The target is a universal stress protein from Roseobacteraceae.

Target sequence: MEVMTKTVLCAIDGSLHDQEAIRLSVAIAAGMDAKLNLLAVDHVNFDGRSAPVHELGHQKVQELLTKSRDIAIEAGCPDPRMTAVAGRDIARAILNYAEEQHVDHIVLGTGEKMFVERLLIGSVSHDVVLGAHCGVSVAR

Starting binder: MSEEEEGDWFLVLEIDRYENGKSDNFLTFKFGGIVLVEIRVKGNSIELLEYQDLPKSLKRLIKRHVREYFKDDEELVADLKFRRRR

The predicted pose of the binder on its target:
Amino acid sequence: MEVMTKTVLCAIDGSLHDQEAIRLSVAIAAGMDAKLNLLAVDHVNFDGRSAPVHELGHQKVQELLTKSRDIAIEAGCPDPRMTAVAGRDIARAILNYAEEQHVDHIVLGTGEKMFVERLLIGSVSHDVVLGAHCGVSVAR
Amino acid sequence: MSEEEEGDWFLVLEIDRYENGKSDNFLTFKFGGIVLVEIRVKGNSIELLEYQDLPKSLKRLIKRHVREYFKDDEELVADLKFRRRR
């Protein structure tokens, strides 16, 4: 029997809650003896008439991943993997990536952003919880 | 409830890992988990390597996404051209 290394996926989007999501994901990965994959998500607004608009784009994604790696290292994960996805439906992007990589646990922040500061519970978190085939944790 | 929901023209970009603060030069444009275009950043230019013949409308859409993703690097996206991956 071949036992594959478990994977924890932590989705980050540049919101204020990324830090707590990363810290929680490090703790979960340690407890599961799993590797940590930091997944930057770049929401794309596209209405079919104008050019697509990436909320982050290349430079901000690079900055986000670098900052998140440093947070993960400081929290006790010395070599997190880093990836980014961009899409209109980021819950589906997260779920598809988790399936492709056989992720064992997903960690999300609340999804709140400064410009959309009054979203109660993120629709992304709701959709990921409902669609995931593995455990999901939401950090505050 | 629209055909855009069925014909998902927006694709997921997968960006590989950073090492030692250097930017990742390997990106992929996927649709349904299938890699359609590999995006390579070389110096001041971008190569779009298509894995198969793509419809012109999809190529235009991919170029728009690449230009927006690299919007802060205007010189890189000034002249985007597709090449066939060999």
């Amino acid at each position: 029997m071949e036992v594959m290394t478990k994977t924890v996926l932590c989705a980050i989007d540049g919101s204020l809650h990324d830090q707590e999501a990363i810290r929680l994901s490090v703790a979960i990965a340690a407890g599961m003896d799993a590797k940590l994959n930091l997944l930057a998500v770049d929401h794309v607004n596209f209405d079919g008439r104008s050019a697509p608009v990436h909320e982050l784009g290349h430079q901000k994604v690079q900055e986000l991943l670098t900052k998140s790696r440093d947070i993960a290292i400081e929290a006790g994960c010395p070599d997190p993997r880093m990836t980014a996805v961009a899409g209109r439906d980021i819950a589906r992007a997260i779920l598809n990536y988790a399936e492709e990589q056989h992720v064992d646990h997903i960690v999300l922040g609340t999804g709140e952003k400064m410009f959309v500061e009054r979203l109660l519970i993120g629709s992304v978190s709701h959709d990921v919880v409902l669609g995931a085939h593995c455990g999901v944790s939401v950090a505050r | 409830m629209s055909e855009e929901e069925e014909g998902d023209w927006f694709l997921v970009l997968e960006i590989d890992r950073y090492e030692n603060g250097k930017s990742d030069n390997f990106l992929t444009f996927k649709f349904g988990g299938i890699v359609l275009v590999e995006i390579r950043v070389k110096g001041n230019s971008i190569e779009l390597l298509e894995y198969q013949d793509l419809p012109k409308s999809l190529k235009r859409l991919i170029k728009r996404h690449v230009r927006e993703y690299f919007k802060d690097d205007e010189e890189l996206v000034a002249d985007l051209k597709f090449r066939r991956r060999r």

All structures and binding outcomes here come from computed models of the complex, and none has been measured.

## Mutant 1: E6L

Would ordering E6L give me a better predicted binder than the starting design?

Result: Yes, a better one. In the binder's first helix, E6 has no lasting contact with the target, while leucine grazes target F46. A nonpolar side chain plausibly suits that aromatic neighbor, though the contact is faint. Elsewhere, binder L13 gains a backbone hydrogen bond to target T83, and binder K71 loses its bond to the target's H54 backbone. This mutant becomes the baseline.

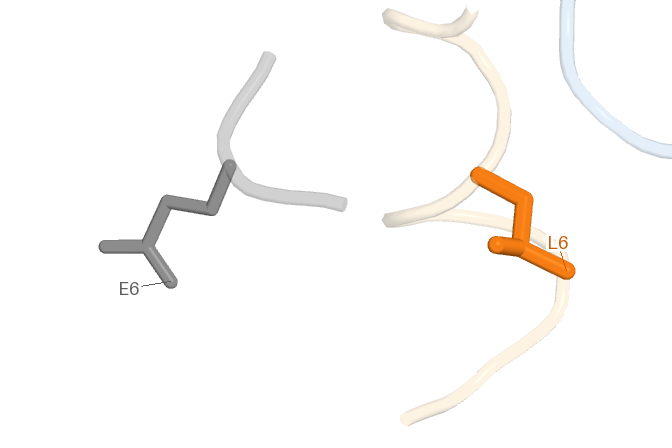
E6L, with the old binder overlaid on the new pose, old side chain gray and new orange; target residues, blue in these close-ups, are too distant to appear. The close-ups each come from a single predicted structure, whose polar contacts are dashed; the text counts only contacts that most of the models share.

## Mutant 2: L11V

Is L11V predicted to be harmful or helpful to the complex?

Result: Very harmful. L11, on the binder's first strand, rests against A86 on a target strand and pairs with it backbone to backbone. With valine, the complex cannot be modelled reliably. The smaller side chain may give this pairing too little support. L11 stays.

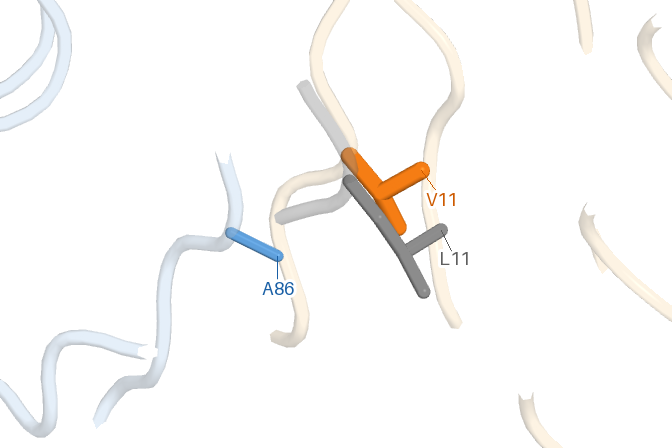
L11V beside target A86.

## Mutant 3: D72L

Before I put D72L on the order sheet, is it expected to hurt binding?

Result: Yes, predicted binding suffers. D72 sits in a binder loop, touching Q59 on a target helix and forming a backbone hydrogen bond with it. The leucine mutant has no trustworthy placement on the target. A greasy side chain may be a poor match for this polar spot, so the baseline stands.

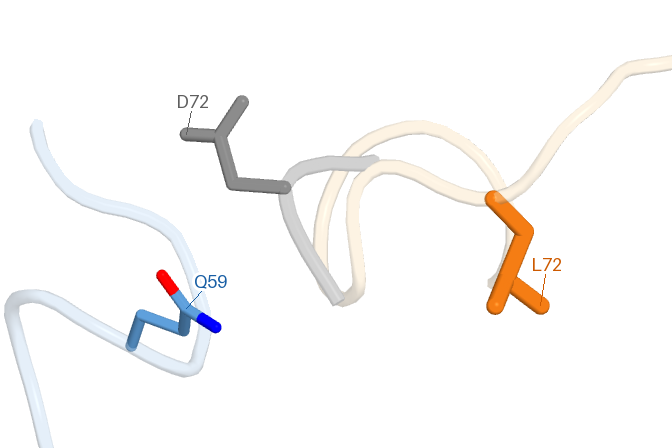
D72L near target Q59, with the mutant overlaid on the earlier pose.

## Mutant 4: D73E

Would D73E buy me a better binder, going by the models?

Result: No, an equivalent one. In the same binder loop, D73 hydrogen-bonds to target H58 and leans on both H58 and Q59. Glutamate keeps the bond but drops the packing, while binder K71 regains its link to the target's H54 backbone. Either acid seems adequate, and D73 remains.

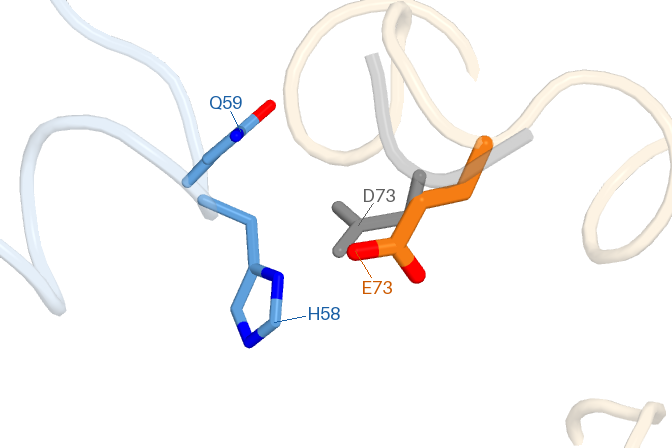
D73E with target H58 and Q59.

## Mutant 5: E68D

Does E68D harm or help the modelled complex?

Result: It helps. From the binder's second helix, E68 lies along target loop residues P52, V53 and H54. Aspartate still touches P52 and V53, and hydrogen-bonds to both the backbone and side chain of H54. Binder H65 also reaches target F46, and binder K71 bonds to the H54 backbone. The shorter acid may let the helix settle more snugly against the loop. D68 joins the baseline.

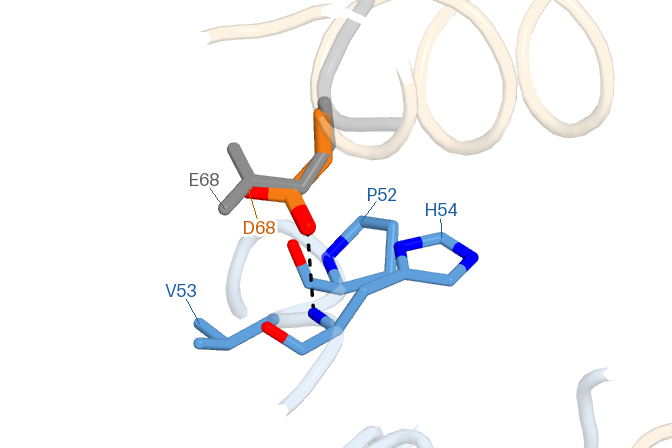
E68D against target P52, V53 and H54.

## Mutant 6: K30Y

If I order K30Y, should I expect binding to suffer?

Result: Yes, predicted binding gets worse. K30, on the binder's second strand, forms a salt bridge with E100 on a target helix. Uncharged tyrosine only brushes that glutamate, which is the likely cost. New contacts from binder Y18 to target R69 and M82 do not compensate, and the lysine stays.

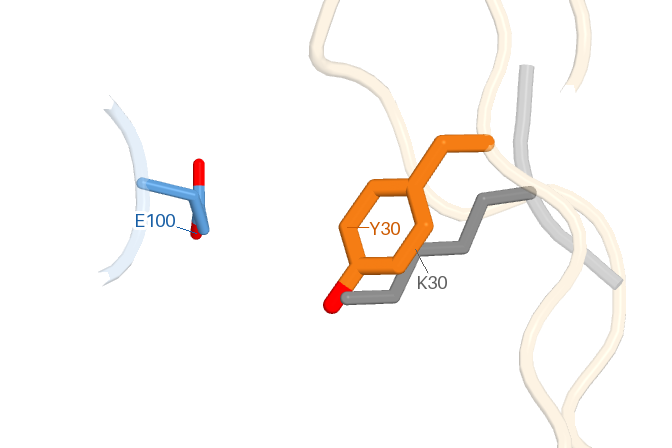
K30Y facing target E100.

## Mutant 7: L27Y and H65M

Would ordering L27Y with H65M give me a better predicted binder?

Result: Yes, the pair improves it. On the binder's second strand, L27 makes no regular target contact, whereas tyrosine touches target H58 and hydrogen-bonds to it. On the second helix, H65 touches target F46 and P52, and the flexible methionine lies against P52 and H54 instead.

Binder E3 also gains a salt bridge with target R88, while binder D72 and D73 lose hydrogen bonds to the target helix. Neither substitution can take sole credit, and both enter the baseline.

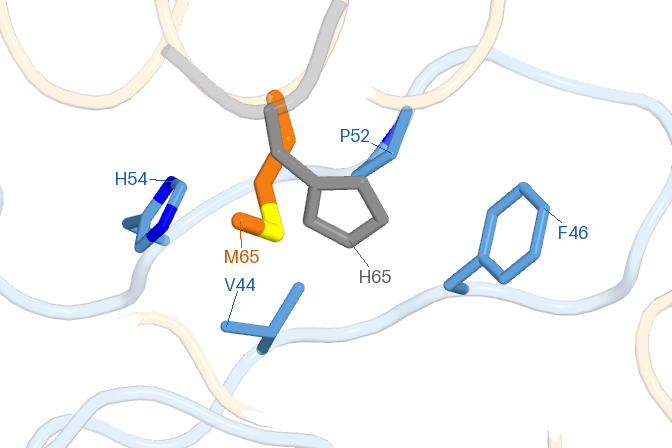
H65M among target V44, F46, P52 and H54.

## Mutant 8: Y69V

In the models, is Y69V harmful or helpful?

Result: Harmful. Y69, on the binder's second helix, covers target H54, G57, H58 and V61, where the loop runs into a helix. Valine keeps the backbone hydrogen bond with H58 but no longer reaches V61, and binder F10 loses touch with target V85. A small branched side chain probably fills this space less well than a broad ring. Y69 is retained.

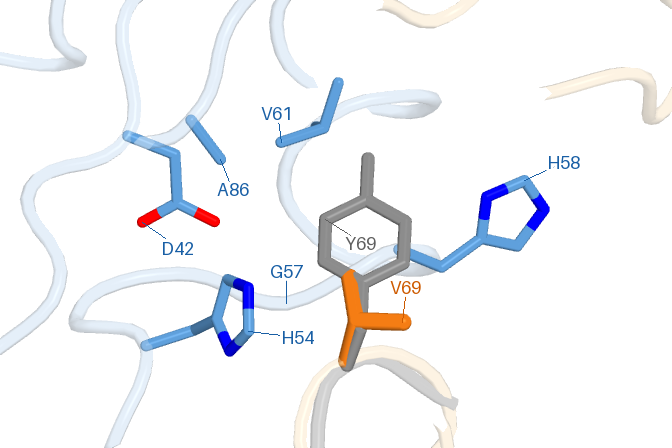
Y69V with target residues including H54, G57, H58 and V61.

## Mutant 9: L13E and K71R

Before L13E and K71R go on the order sheet together, do they hurt predicted binding?

Result: No, they actually help. On the binder's first strand, L13 touches target A84 and pairs with its backbone. Glutamate gives up the packing, keeps the pairing and adds a hydrogen bond to target Q62. In the binder loop, K71 bonds to the target's H54 backbone, and arginine's broader charged tip also engages the L56 backbone.

Binder M65 picks up target V44 as well. Both substitutions offer plausible polar gains, but their shares cannot be separated. The baseline takes both.

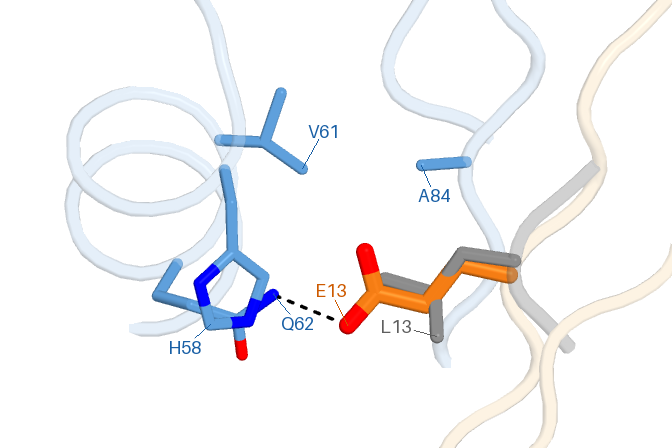
L13E near target H58, V61, Q62 and A84.

## Mutant 10: Y69F

Would Y69F give me a better predicted binder than I have now?

Result: No, a comparable one. Phenylalanine preserves the binder's contacts with target H54, G57 and H58, including the backbone bond. Like valine, it loses V61, so that loss alone is unlikely to explain Y69V. The ring appears to matter more than the hydroxyl. The baseline keeps tyrosine.

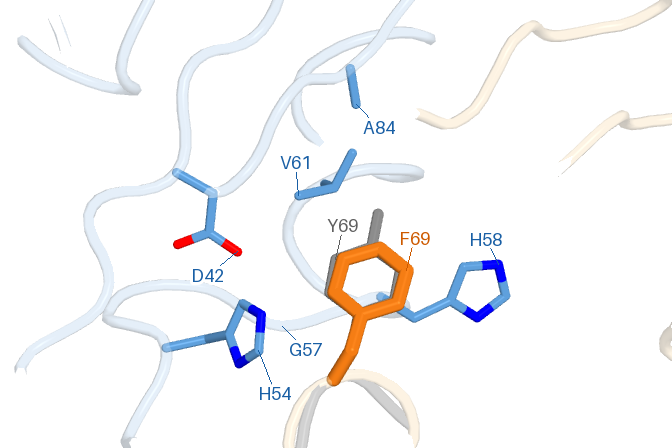
Y69F with target residues including H54, G57, H58 and V61.

## Mutant 11: D68I

Is D68I expected to harm or help the complex?

Result: It does considerable harm. Isoleucine touches target H54 but cannot replace the aspartate's hydrogen bonds, and it loses target P52 and V53. Binder L6 and L61 also come away from target F46. This part of the target loop seems to need a polar partner, so D68 stays.

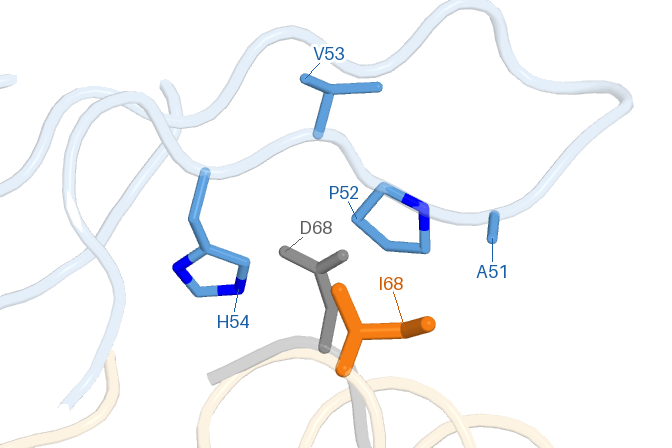
D68I beside target A51, P52, V53 and H54.

## Mutant 12: W9M

Should I worry that ordering W9M will hurt predicted binding?

Result: No, it helps. At the beginning of the binder's first strand, tryptophan and methionine both just skim target A86, G87 and R88. The contacts do not explain the improvement. M9 is carried into the baseline.

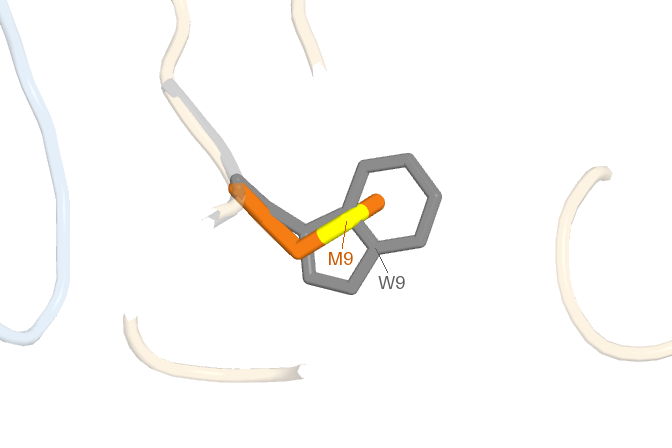
W9M, with no target residue near enough to be drawn.

## Mutant 13: E13L and D68E

Would ordering E13L with D68E give me a better modelled binder?

Result: No, a worse one. Both substitutions restore starting residues. Binder L13 keeps the backbone pairing with target A84 and rests against it, but forfeits the glutamate's hydrogen bonds to target H58 and Q62. Binder E68 makes the same contacts as D68, so its bonds to target H54 are not unique to aspartate.

The lost polar contacts could matter, but so could the longer acid, which fared worse on its own earlier. The baseline is unchanged.

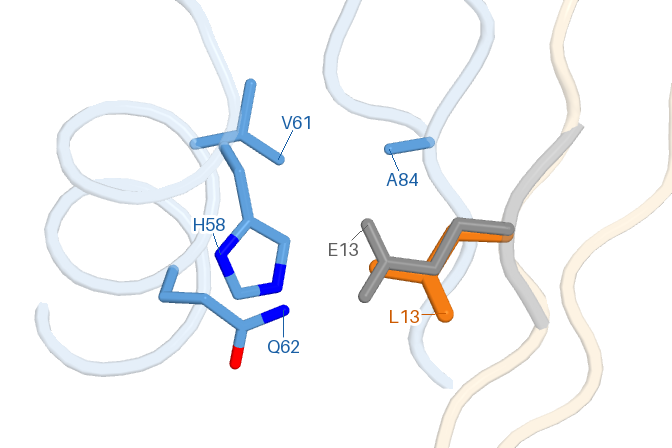
E13L near target H58, V61, Q62 and A84.

## Mutant 14: E13D

Is E13D harmful or helpful to the predicted complex?

Result: Neither; it is roughly neutral. The shorter acid keeps the strand pairing with target A84 but also loses the bonds to target H58 and Q62. Those bonds therefore look dispensable, although fresh packing by binder Y27 on target H58 and binder M65 on target H54 may offset their loss. E13 remains.

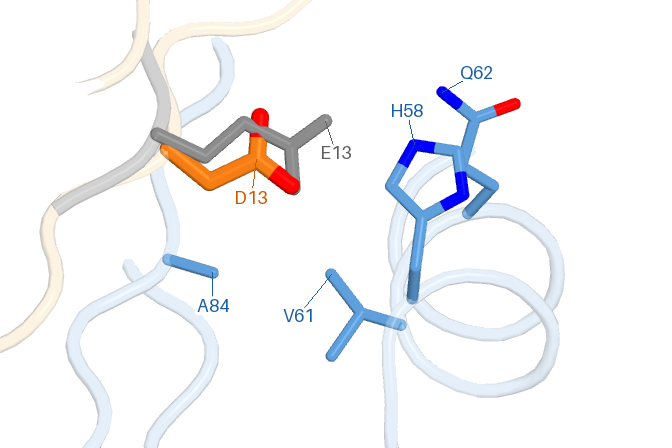
E13D near target H58, V61, Q62 and A84.

## Mutant 15: L11I

Before I add L11I to the order, does it hurt binding in the models?

Result: No, it is essentially neutral. Isoleucine maintains the binder's backbone pairing with target A86, and neighboring binder F10 gains contact with target G87. Isoleucine branches next to the backbone just as valine does, so the trouble with L11V is more likely size than branching. The baseline keeps leucine.

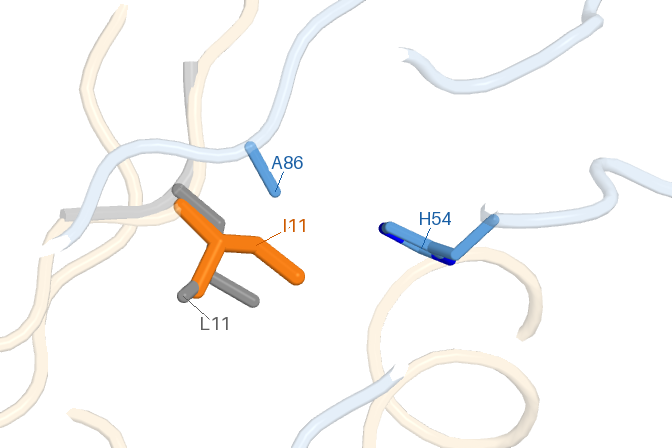
L11I with target H54 and A86.

## Mutant 16: D72S

Would D72S get me a binder with better predicted affinity?

Result: No, about the same. Serine touches target Q59 just as aspartate does, while small contacts come and go elsewhere. Taken with D72L, this suggests that the binder loop needs something small or polar here, with the charge optional. D72 stays.

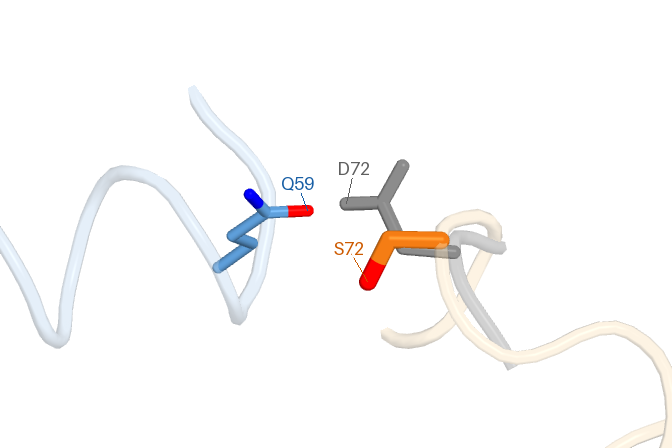
D72S beside target Q59.

## Mutant 17: Y27S

Does Y27S harm or help the computed complex?

Result: Neither, to any real degree. Serine loses the tyrosine's hydrogen bond to target H58 and has no persistent contact of its own. Binder V12 meanwhile reaches target Y97. The tyrosine seems optional, which hints that H65M contributed more to their joint gain, though it is never tested alone. Y27 stays in the baseline.

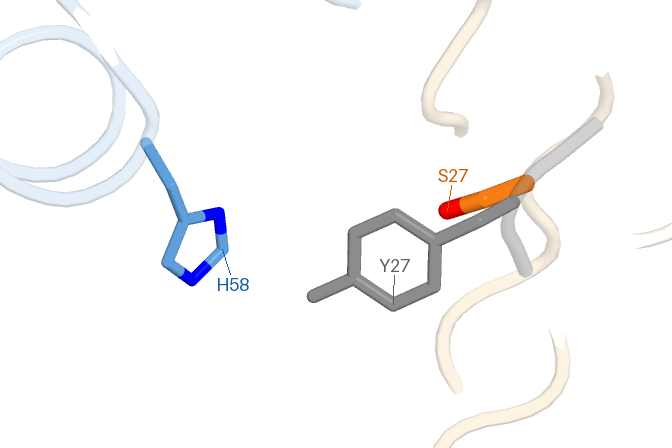
Y27S near target H58.

## Mutant 18: D8R and R17L

Before I order D8R with R17L, are they predicted to hurt binding?

Result: Yes, binding suffers badly. D8, in the binder's first helix, forms a salt bridge with target R92, which arginine abolishes. At binder loop position 17, neither arginine nor leucine holds a target contact. The binder shifts position, losing its E3 salt bridge to target R88 and its L6 contacts with target F46 and R88.

Putting a positive charge near the target's arginines is the likelier cause, but R17L cannot be cleared. Neither substitution is kept.

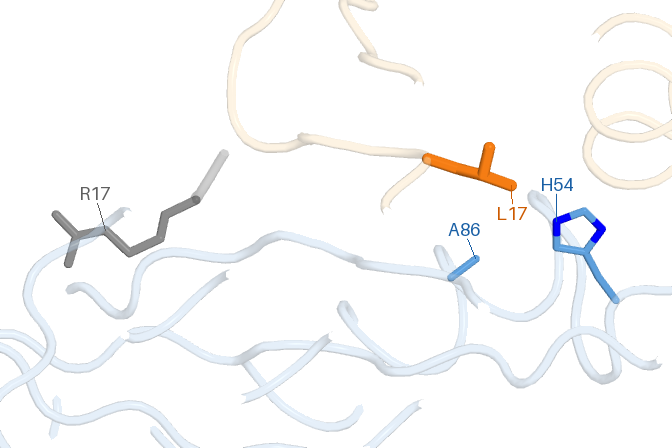
R17L with target H54 and A86, the old binder overlaid on the new pose.

## What this target wants

The best design is mutant 12, which carries E6L, W9M, L13E, L27Y, H65M, E68D and K71R. Its interface is modelled with confidence, and its predicted binding is far better than the starting design's.

Final binder: MSEEELGDMFLVEEIDRYENGKSDNFYTFKFGGIVLVEIRVKGNSIELLEYQDLPKSLKRLIKRMVRDYFRDDEELVADLKFRRRR

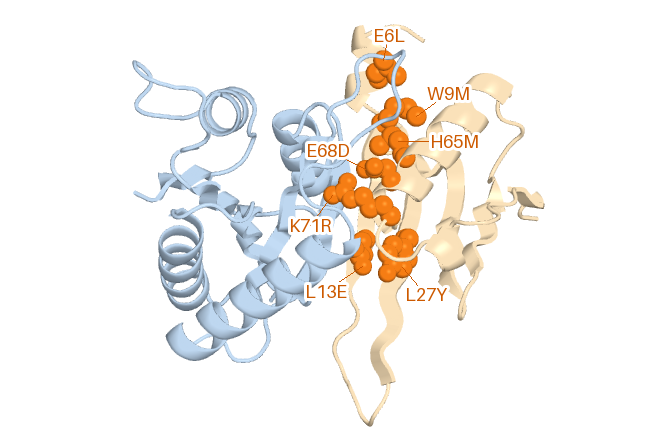
The final complex, with the target pale blue, the binder pale orange and side chains that differ from the start as orange spheres.

The predictions favor a binder strand paired with the target's own, joining binder L11, E13 and I15 to target A86, A84 and M82 through their backbones. Position 11 suits leucine or isoleucine, and position 13 accepts either acid. Alongside, binder F10 lies against target V85, R92 and A93.

Against the target's loop and the helix that follows, the models prefer aspartate at binder 68 to bond with H54, an aromatic ring at 69, and a small polar residue at 72. Binder M65 and R71 belong to favorable pairs, although their individual value is unproven. Binder L6 and L61 give target F46 nonpolar partners. Methionine is favored over tryptophan at binder 9 for reasons that remain unclear, while 27 tolerates both tyrosine and serine.

The favored designs also match charges, with binder E3 and D8 opposite target R88 and R92, and binder K30 opposite target E100. The predictions argue against giving up the K30 salt bridge, shrinking binder 11 or 69 to valine, placing a bulky aliphatic side chain at 68 or 72, and, less certainly, reversing the charge at 8.